The target is the coenzyme F420 hydrogenase maturation protease from Methanocaldococcus: MNNLIKLLKGCKKLVIIGVGNELKGDDGIGVYVTKKLMNYFSENNNLNNEILKIKNLYLINAGTVPDFYTDILKEIKPTHLIIIDCALMNEPPGKVKIIKEDEIINYSLSTHTLPISFIIKYLKNFVNFDVIIIGIQPKIIDFCPMSKEVIESGDKLIETLINCIKKLNLTE

The starting binder is a 78-residue miniprotein: SDAALEAVMQFDEASVLEYFKNFLGSVGLDFSLVEAAIVAHSPDGDGKPHLDHKNPDHRHILRFLLKVERDFIKKAQQ

Computed backbone of the complex, before any changes:
């Protein structure tokens, strides 16, 4: 994670999109992180809003349908896109890795209608951005709460992301 | 749009798949990822990509493919 700020060098407009199913244990980690970021950067509750914009920061809770947000991404034209999802990486539960675009095929990401690699390839025909995928290794994907290990990793990731957003002055 | 989805559903599923296979190939997108998505959302399937217009997940995939098609056609017209 020490490399995250380096990958955001020159960032003028950031979208962070959380992907996953909150009903399926650790599969909800991307949404968990994104909702916590929304709460942190919002003075008030933007209840029932899946998109939060503050200056040059956009936070999107995509849930299980990231393909629903491709038109918005084309309109925003971010310089950088962060996608947060659980990923089967053969690592200990809660391990956080930055997955590069050309490495996506090596990992099993959360289930959604179309693979995120297809969506990214499609989008890059219309907008130019650097994409950063943050994968978190799940312990349990079932109808249950998130595991302690994954929550702890998510909370640490939230702190890292807040620090990056502040250093980049995206909300000022 | 829903109108576009209703229109494409008047065609047999195999013809729709062949059309999008050829279209995605022409714009450099990987149709095998679409096939994998169809299989992944096919309960009790034979592991082959049989598009089913009655399957809500398959209809969602079709709606997205229609969006992709529209966007590339608009780009080519500019």
């Amino acid at each position: 994670m020490n490399n995250l700020i380096k990958l955001l060098k020159g960032c003028k407009k950031l979208v962070i999109i959380g992907v996953g199913n909150e009903l399926k244990g650790d599969d909800g980690i991307g949404v968990y992180v994104t909702k916590k970021l929304m709460n942190y950067f919002s003075e008030n509750n933007n209840l029932n809003n899946e998109i939060l914009k503050i200056k040059n920061l956009y936070l999107i809770n995509a849930g299980t349908v990231p393909d629903f947000y491709t038109d918005i991404l084309k309109e925003i034209k971010p310089t950088h896109l962060i996608i947060i999802d659980c990923a089967l990486m053969n690592e200990p539960p809660g391990k956080v890795k930055i997955i590069k675009e050309d490495e996506i095929i090596n990992y099993s990401l959360s289930t959604h209608t179309l693979p995120i690699s297809f969506i990214i390839k499609y989008l890059k025909n219309f907008v130019n951005f650097d994409v950063i995928i943050i994968g978190i290794q799940p312990k349990i994907i079932d109808f249950c709460p998130m595991s302690k290990e994954v929550i702890e990793s998510g909370d640490k990731l939230i702190e890292t992301l807040i620090n990056c957003i502040k250093k980049l002055n995206l909300t000022e | 749009s829903d109108a576009a989805l209703e229109a494409v559903m008047q065609f047999d599923e195999a013809s729709v798949l062949e059309y999008f296979k050829n279209f995605l190939g022409s714009v450099g997108l990987d149709f095998s990822l679409v096939e994998a998505a169809i299989v992944a959302h096919s309960p009790d399937g034979d592991g082959k990509p049989h598009l089913d217009h009655k399957n809500p997940d398959h209809r969602h995939i079709l709606r997205f493919l229609l969006k992709v098609e529209r966007d590339f056609i608009k780009k080519a017209q500019q």

The site on the target includes a loop from Thr111 to Pro115, a helix bearing Phe118, Lys121, Tyr122, Asn125 and Phe126, and another bearing Asp67, Thr70, Asp71 and Lys74. All structures and changes in binding here come from prediction, not experiment. Each variant carries substitutions in the binder and is compared with the template, the best design so far.

What does Leu29Met/Lys67Asn do? Leu29, in a binder loop, lies against the target's Phe118, Lys121 and Tyr122, while Lys67 in helix 4 forms a salt bridge with target Asp71.

Result: The model finds this variant less likely to bind and cannot place it reliably. Losing the charge pair or leucine's branched shape could be responsible.

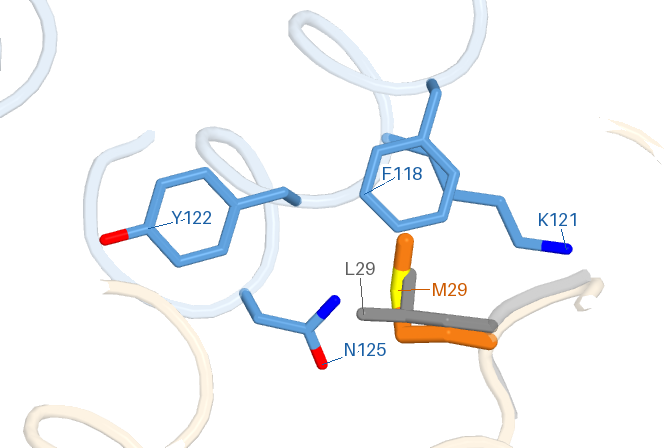
Leu29Met near target Phe118, Lys121 and Tyr122, with the old side chain gray, the new one orange and the target's residues blue. Throughout, dashed lines are the polar contacts of just the one model drawn; only those that persist from model to model count as bonds in the text.

What about Leu24Met/Ile61Thr? Leu24 in helix 2 touches target Phe118, and Ile61 in helix 4 touches target Thr113.

Result: Predicted binding is about the same, so the template stays. Met24 keeps its aromatic partner and Thr61 shifts to target Leu114, suggesting some latitude at both positions.

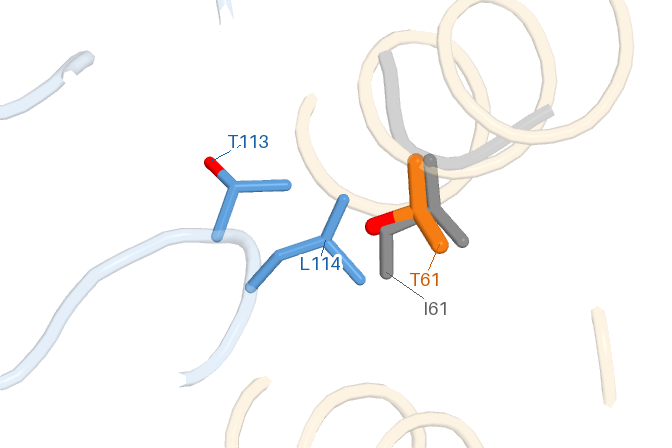
Ile61Thr beside target Thr113 and Leu114.

How does Asp57Ala/Ile61Phe/Phe72Val fare? All lie in helix 4: Asp57 grazes target Thr113, Ile61 rests on it, and Phe72 meets target Asn125 and Phe126.

Result: By the model, binding is less likely, and no dependable pose emerges. A ring at 61 may crowd the target loop, or valine at 72 may fall short of its partners.

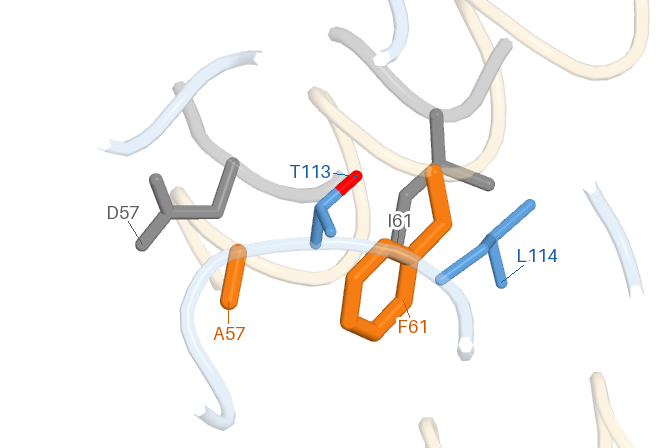
Ile61Phe and Asp57Ala near target Thr113 and Leu114.

Where does Leu29Thr/His41Tyr lead? Leu29 covers the target's Phe118, Lys121 and Tyr122, and His41 in helix 3 leans on target Thr113.

Result: This variant is far less likely to bind, by the model, and its position is uncertain. Threonine offers less nonpolar surface than leucine, and tyrosine needs more room than histidine; either might matter.

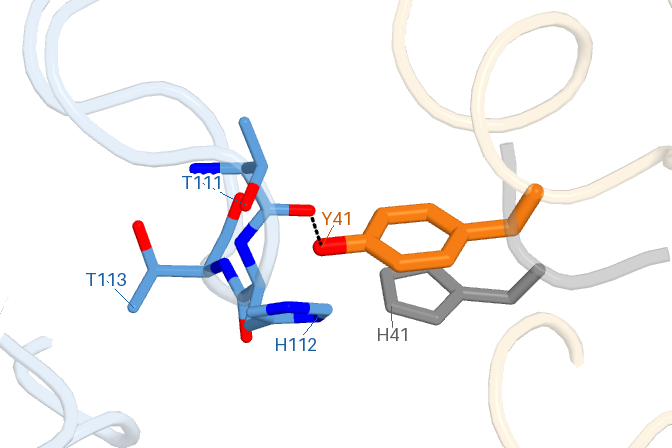
His41Tyr beside target Thr111, His112 and Thr113.

What follows from Leu33Lys/Asp71Asn? Leu33 in helix 3 contacts target Pro115 and Phe118. The binder's Asp71, though close to the target's like-charged Asp71, pairs with target Lys74, hydrogen-bonds to Tyr122 and touches Phe126.

Result: The predicted chance of binding falls, with no trustworthy pose. Putting a charge on a nonpolar patch and giving up a salt bridge may outweigh any repulsion relieved.

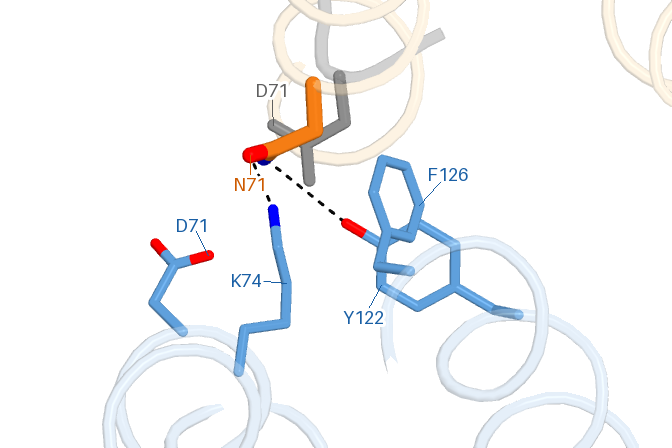
Binder Asp71Asn near target Asp71, Lys74, Tyr122 and Phe126.

Does Lys74Arg matter? The binder's Lys74, in helix 4, makes no lasting contact with the target.

Result: The model sees essentially no difference, and the template stands. Arginine keeps the charge and likewise finds no partner.

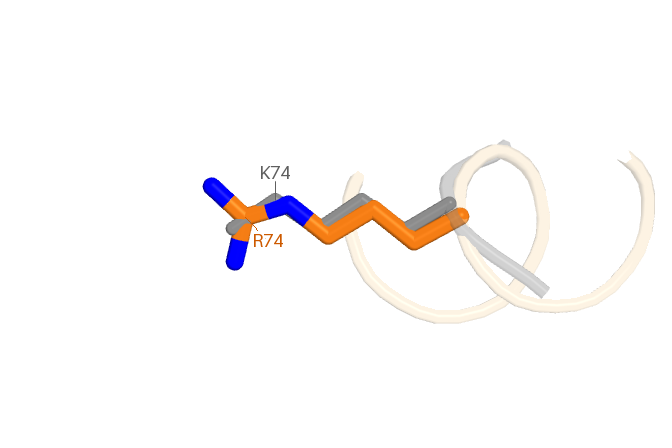
Binder Lys74Arg, with no target residue close enough to draw.

And Leu24Lys/Lys67Arg? Leu24 sits against target Phe118, and Lys67 pairs with target Asp71.

Result: Binding becomes much less likely in the model, which settles on no clear pose. Arginine preserves the charge at 67, so lysine on the nonpolar patch is the more natural suspect, though neither is tested alone.

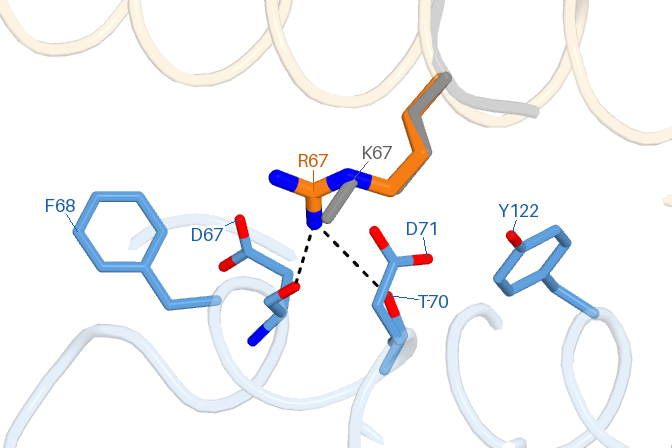
Lys67Arg near target Asp67, Thr70 and Asp71.

What comes of Val8Ala/Ile73Arg? Neither Val8 in helix 1 nor Ile73 in helix 4 steadily touches the target.

Result: The variant is more likely to bind, by the model, and becomes the template. The new residues also stay off the interface, but binder Lys67 gains hydrogen bonds to target Thr70 and the backbone of target Asp67. The effect is presumably indirect.

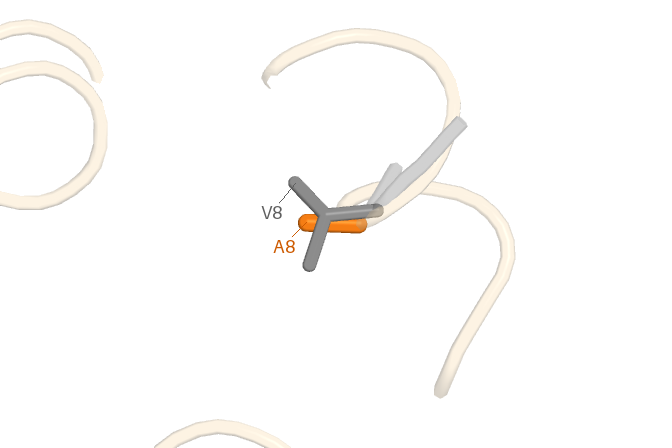
Val8Ala, with no target residue within drawing range.

How about Met9Glu/Asp44Ser/Phe72Met? Met9 in helix 1 and Asp44 in a loop lack steady target contacts, while Phe72 lies on target Asn125 and Phe126.

Result: The model rates binding more likely, and all three substitutions carry forward. Met72 keeps the same partners, Glu9 and Ser44 have none, and binder Phe64 now reaches target Ile119. Binder Lys67 loses its recent hydrogen bonds and its packing against target Asp71, and approaches the like-charged target Lys74. Deeper nonpolar packing may compensate, but no single substitution can be credited.

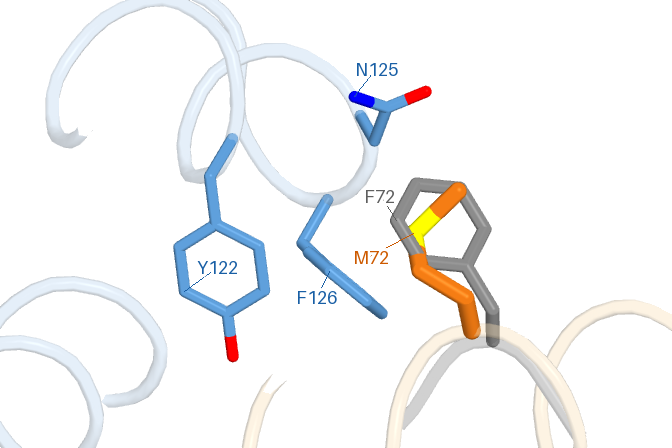
Phe72Met near target Tyr122, Asn125 and Phe126.

What happens with Leu29Tyr/His41Tyr? Leu29 still meets the target's Phe118, Lys121 and Tyr122. His41 touches target Thr113 and now hydrogen-bonds to the backbone of His112.

Result: The modelled likelihood of binding drops sharply, leaving no reliable pose. Tyrosine may fit poorly at either position, and at 41 it would struggle to reproduce histidine's hydrogen bond.

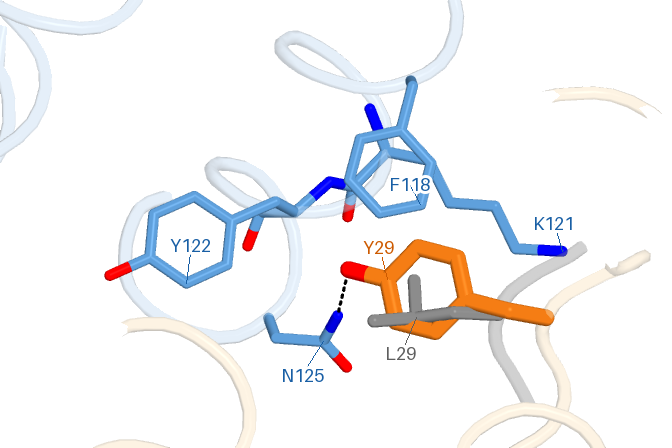
Leu29Tyr near target Phe118, Lys121 and Tyr122.

How does the binder take Leu33Met/Leu65Tyr? Leu33 rests on target Pro115 and Phe118, and Leu65 in helix 4 only brushes Phe118.

Result: It is far less likely to bind, by the model. Met33 keeps its partners and Tyr65 packs against target Leu114 and Phe118, but binder Val34 loses Phe118 and binder Phe64 loses target Thr70. The added bulk may push its neighbors out of place.

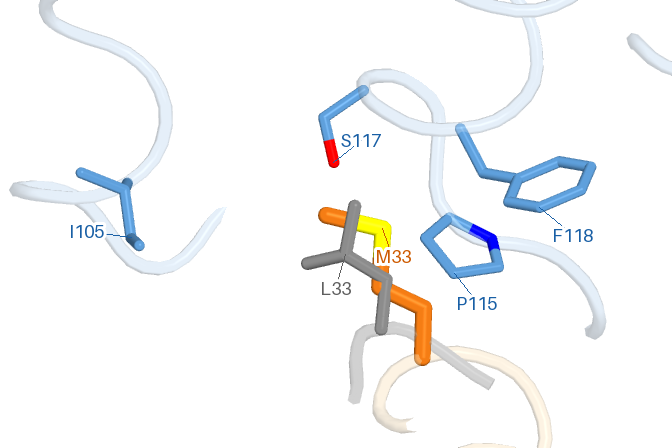
Leu33Met near target Pro115, Ser117 and Phe118.

What of Ser15Ala/Arg73Ile, which restores the original residue at 73? Ser15 in helix 2 and Arg73 have no steady target partners.

Result: Binding is about as likely as before in the model, so the template is kept. Neither new residue engages the target, though binder His60 stops packing against target Asp67. This hints that Arg73 is dispensable.

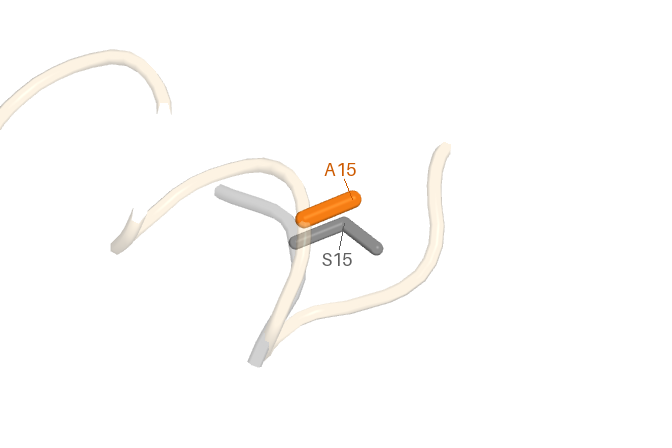
Ser15Ala, with no target residue near enough to show.

What does Leu29Ala/Leu33Met/Met72Leu bring? Leu29 and Leu33 share target Phe118, among other partners, and Met72 contacts target Asn125 and Phe126.

Result: The model judges binding much less likely and offers no firm pose. Alanine may leave a gap where Leu29 sat, although the other substitutions could contribute.

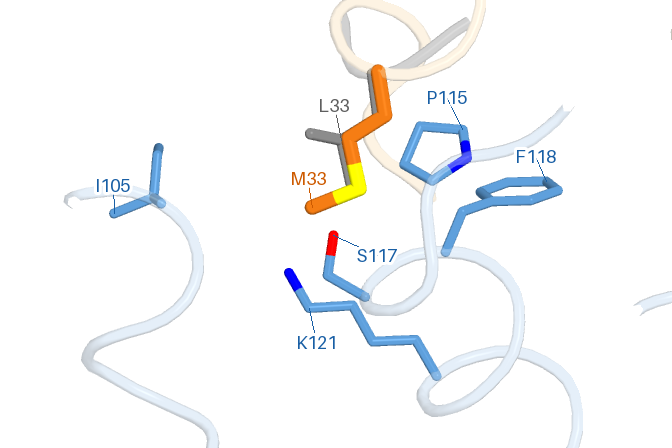
Leu33Met beside target Pro115, Phe118 and Lys121.

What does Pro43Leu do by itself? Pro43 lies in a binder loop, with no steady target contact.

Result: By the model, this variant is more likely to bind, and it takes over as template. Leu43 has no target partner either, so contacts do not explain the gain. Removing proline's backbone constraint may let the loop settle differently.

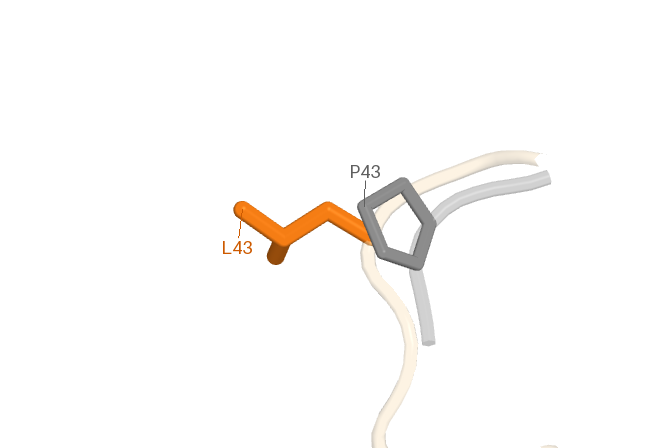
Pro43Leu, with no target residue close enough to appear.

And Leu29Ile alone? Leu29 spans the target's Phe118, Lys121 and Tyr122, and isoleucine is its isomer.

Result: The variant is far less likely to bind, according to the model. Ile29 retains only Phe118. Binder Ala37 slides from target Leu114 to Pro115, and binder Lys75 trades packing on target Asn125 for a hydrogen bond to its backbone. Isoleucine branches nearer the main chain, so leucine's particular shape seems to matter, consistent with every other replacement tried here.

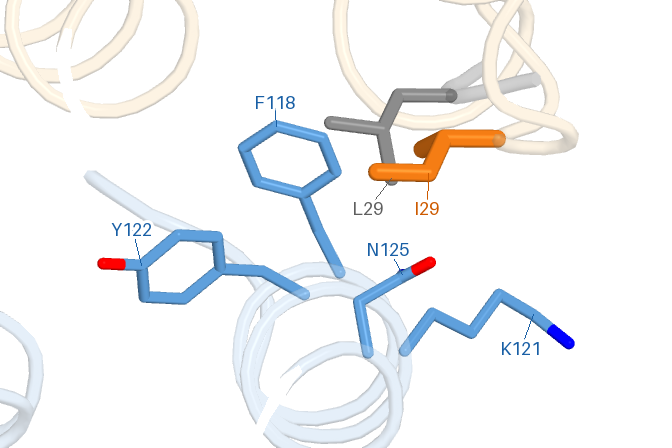
Leu29Ile near target Phe118, Lys121 and Tyr122.

Where does Glu13Ser/Ile61Asn take the design? Glu13 in helix 2 has no steady target contact, and Ile61 now lies against target Leu114.

Result: The model makes binding more likely, and this becomes the template. Asn61 touches target Thr113 and Leu114 and hydrogen-bonds to the Leu114 backbone, while binder Leu65 also gains Leu114. Ser13 stays off the interface. An amide plausibly suits this exposed backbone in a way isoleucine, threonine and phenylalanine do not, though its effect is not isolated.

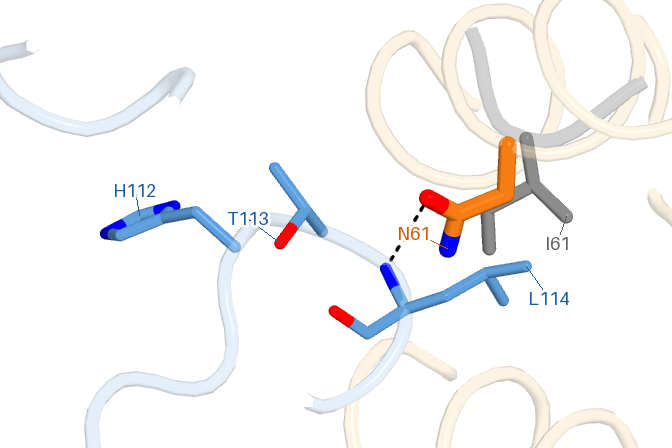
Ile61Asn beside target His112, Thr113 and Leu114.

What is the effect of Phe20Leu/His50Lys? Neither Phe20 in helix 2 nor His50 in a loop steadily contacts the target.

Result: Predicted binding becomes far less likely. The new residues remain off the interface, yet binder Leu24 and Leu33 lose target Phe118 and Ala37 loses target Leu114, although binder Val68 gains Phe118. The original residues may support the fold that positions these side chains.

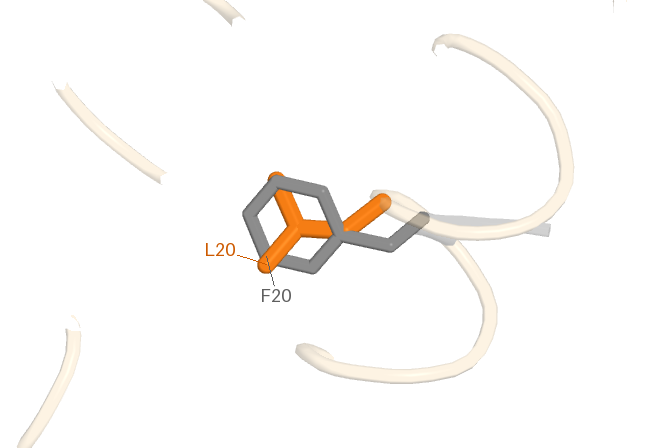
Phe20Leu, with no target residue close enough to draw.

What happens with Phe64Tyr/Met72His? Phe64 in helix 4 nestles among the target's Asp67, Thr70, Leu114, Phe118, Ile119 and Tyr122, and Met72 touches target Asn125 and Phe126.

Result: This variant is much less likely to bind, by the model. Tyr64 hydrogen-bonds to target Thr70 but loses Phe118 and Ile119. His72 adds target Tyr122 and hydrogen-bonds to target Asn125, as do the binder's Lys75 and Val27 backbone. Meanwhile binder Leu33, Ala37 and His41 lose contacts along the target loop. The new polar bonds apparently cannot repay the disturbed packing.

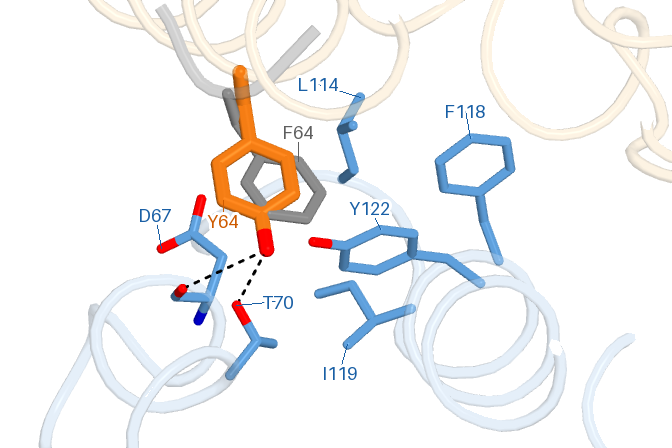
Phe64Tyr among target Thr70, Leu114, Phe118, Ile119 and Tyr122.

The best design carries Val8Ala/Met9Glu/Glu13Ser/Pro43Leu/Asp44Ser/Ile61Asn/Phe72Met/Ile73Arg. By the model, it is far more likely to bind than the start, with a confidently predicted interface: SDAALEAAEQFDSASVLEYFKNFLGSVGLDFSLVEAAIVAHSLSGDGKPHLDHKNPDHRHNLRFLLKVERDMRKKAQQ

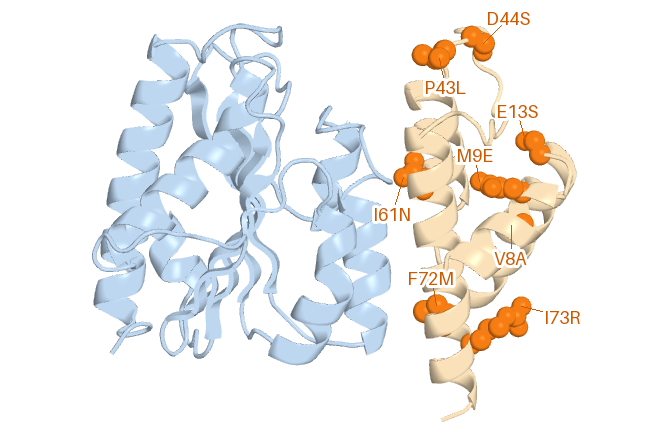
The final complex, with the target pale blue, the binder pale orange and side chains that differ from the start as orange spheres.

So what does this target want? The predictions favor a closely fitted nonpolar surface around its Leu114, Phe118 and Tyr122, supplied by binder Leu24, Leu29, Leu33, Val34, Phe64 and Val68. The evidence is clearest for leucine at 29, where even its isomer is costly. Methionine appears acceptable at 24 and suits 72, against target Asn125 and Phe126.

Around that patch, the favored design has binder His41 and Asn61 hydrogen-bonding to the target loop's backbone and His60 to target Asp67. Binder Lys67 and Asp71 form salt bridges with target Asp71 and Lys74, respectively.

Mostly on the evidence of combined substitutions, the predictions argue against charge at binder positions 24 and 33, tyrosine at 41, 64 or 65, and trading nonpolar packing for hydrogen bonds. They also favor care away from the interface, keeping binder Phe20 and His50 and placing leucine at 43.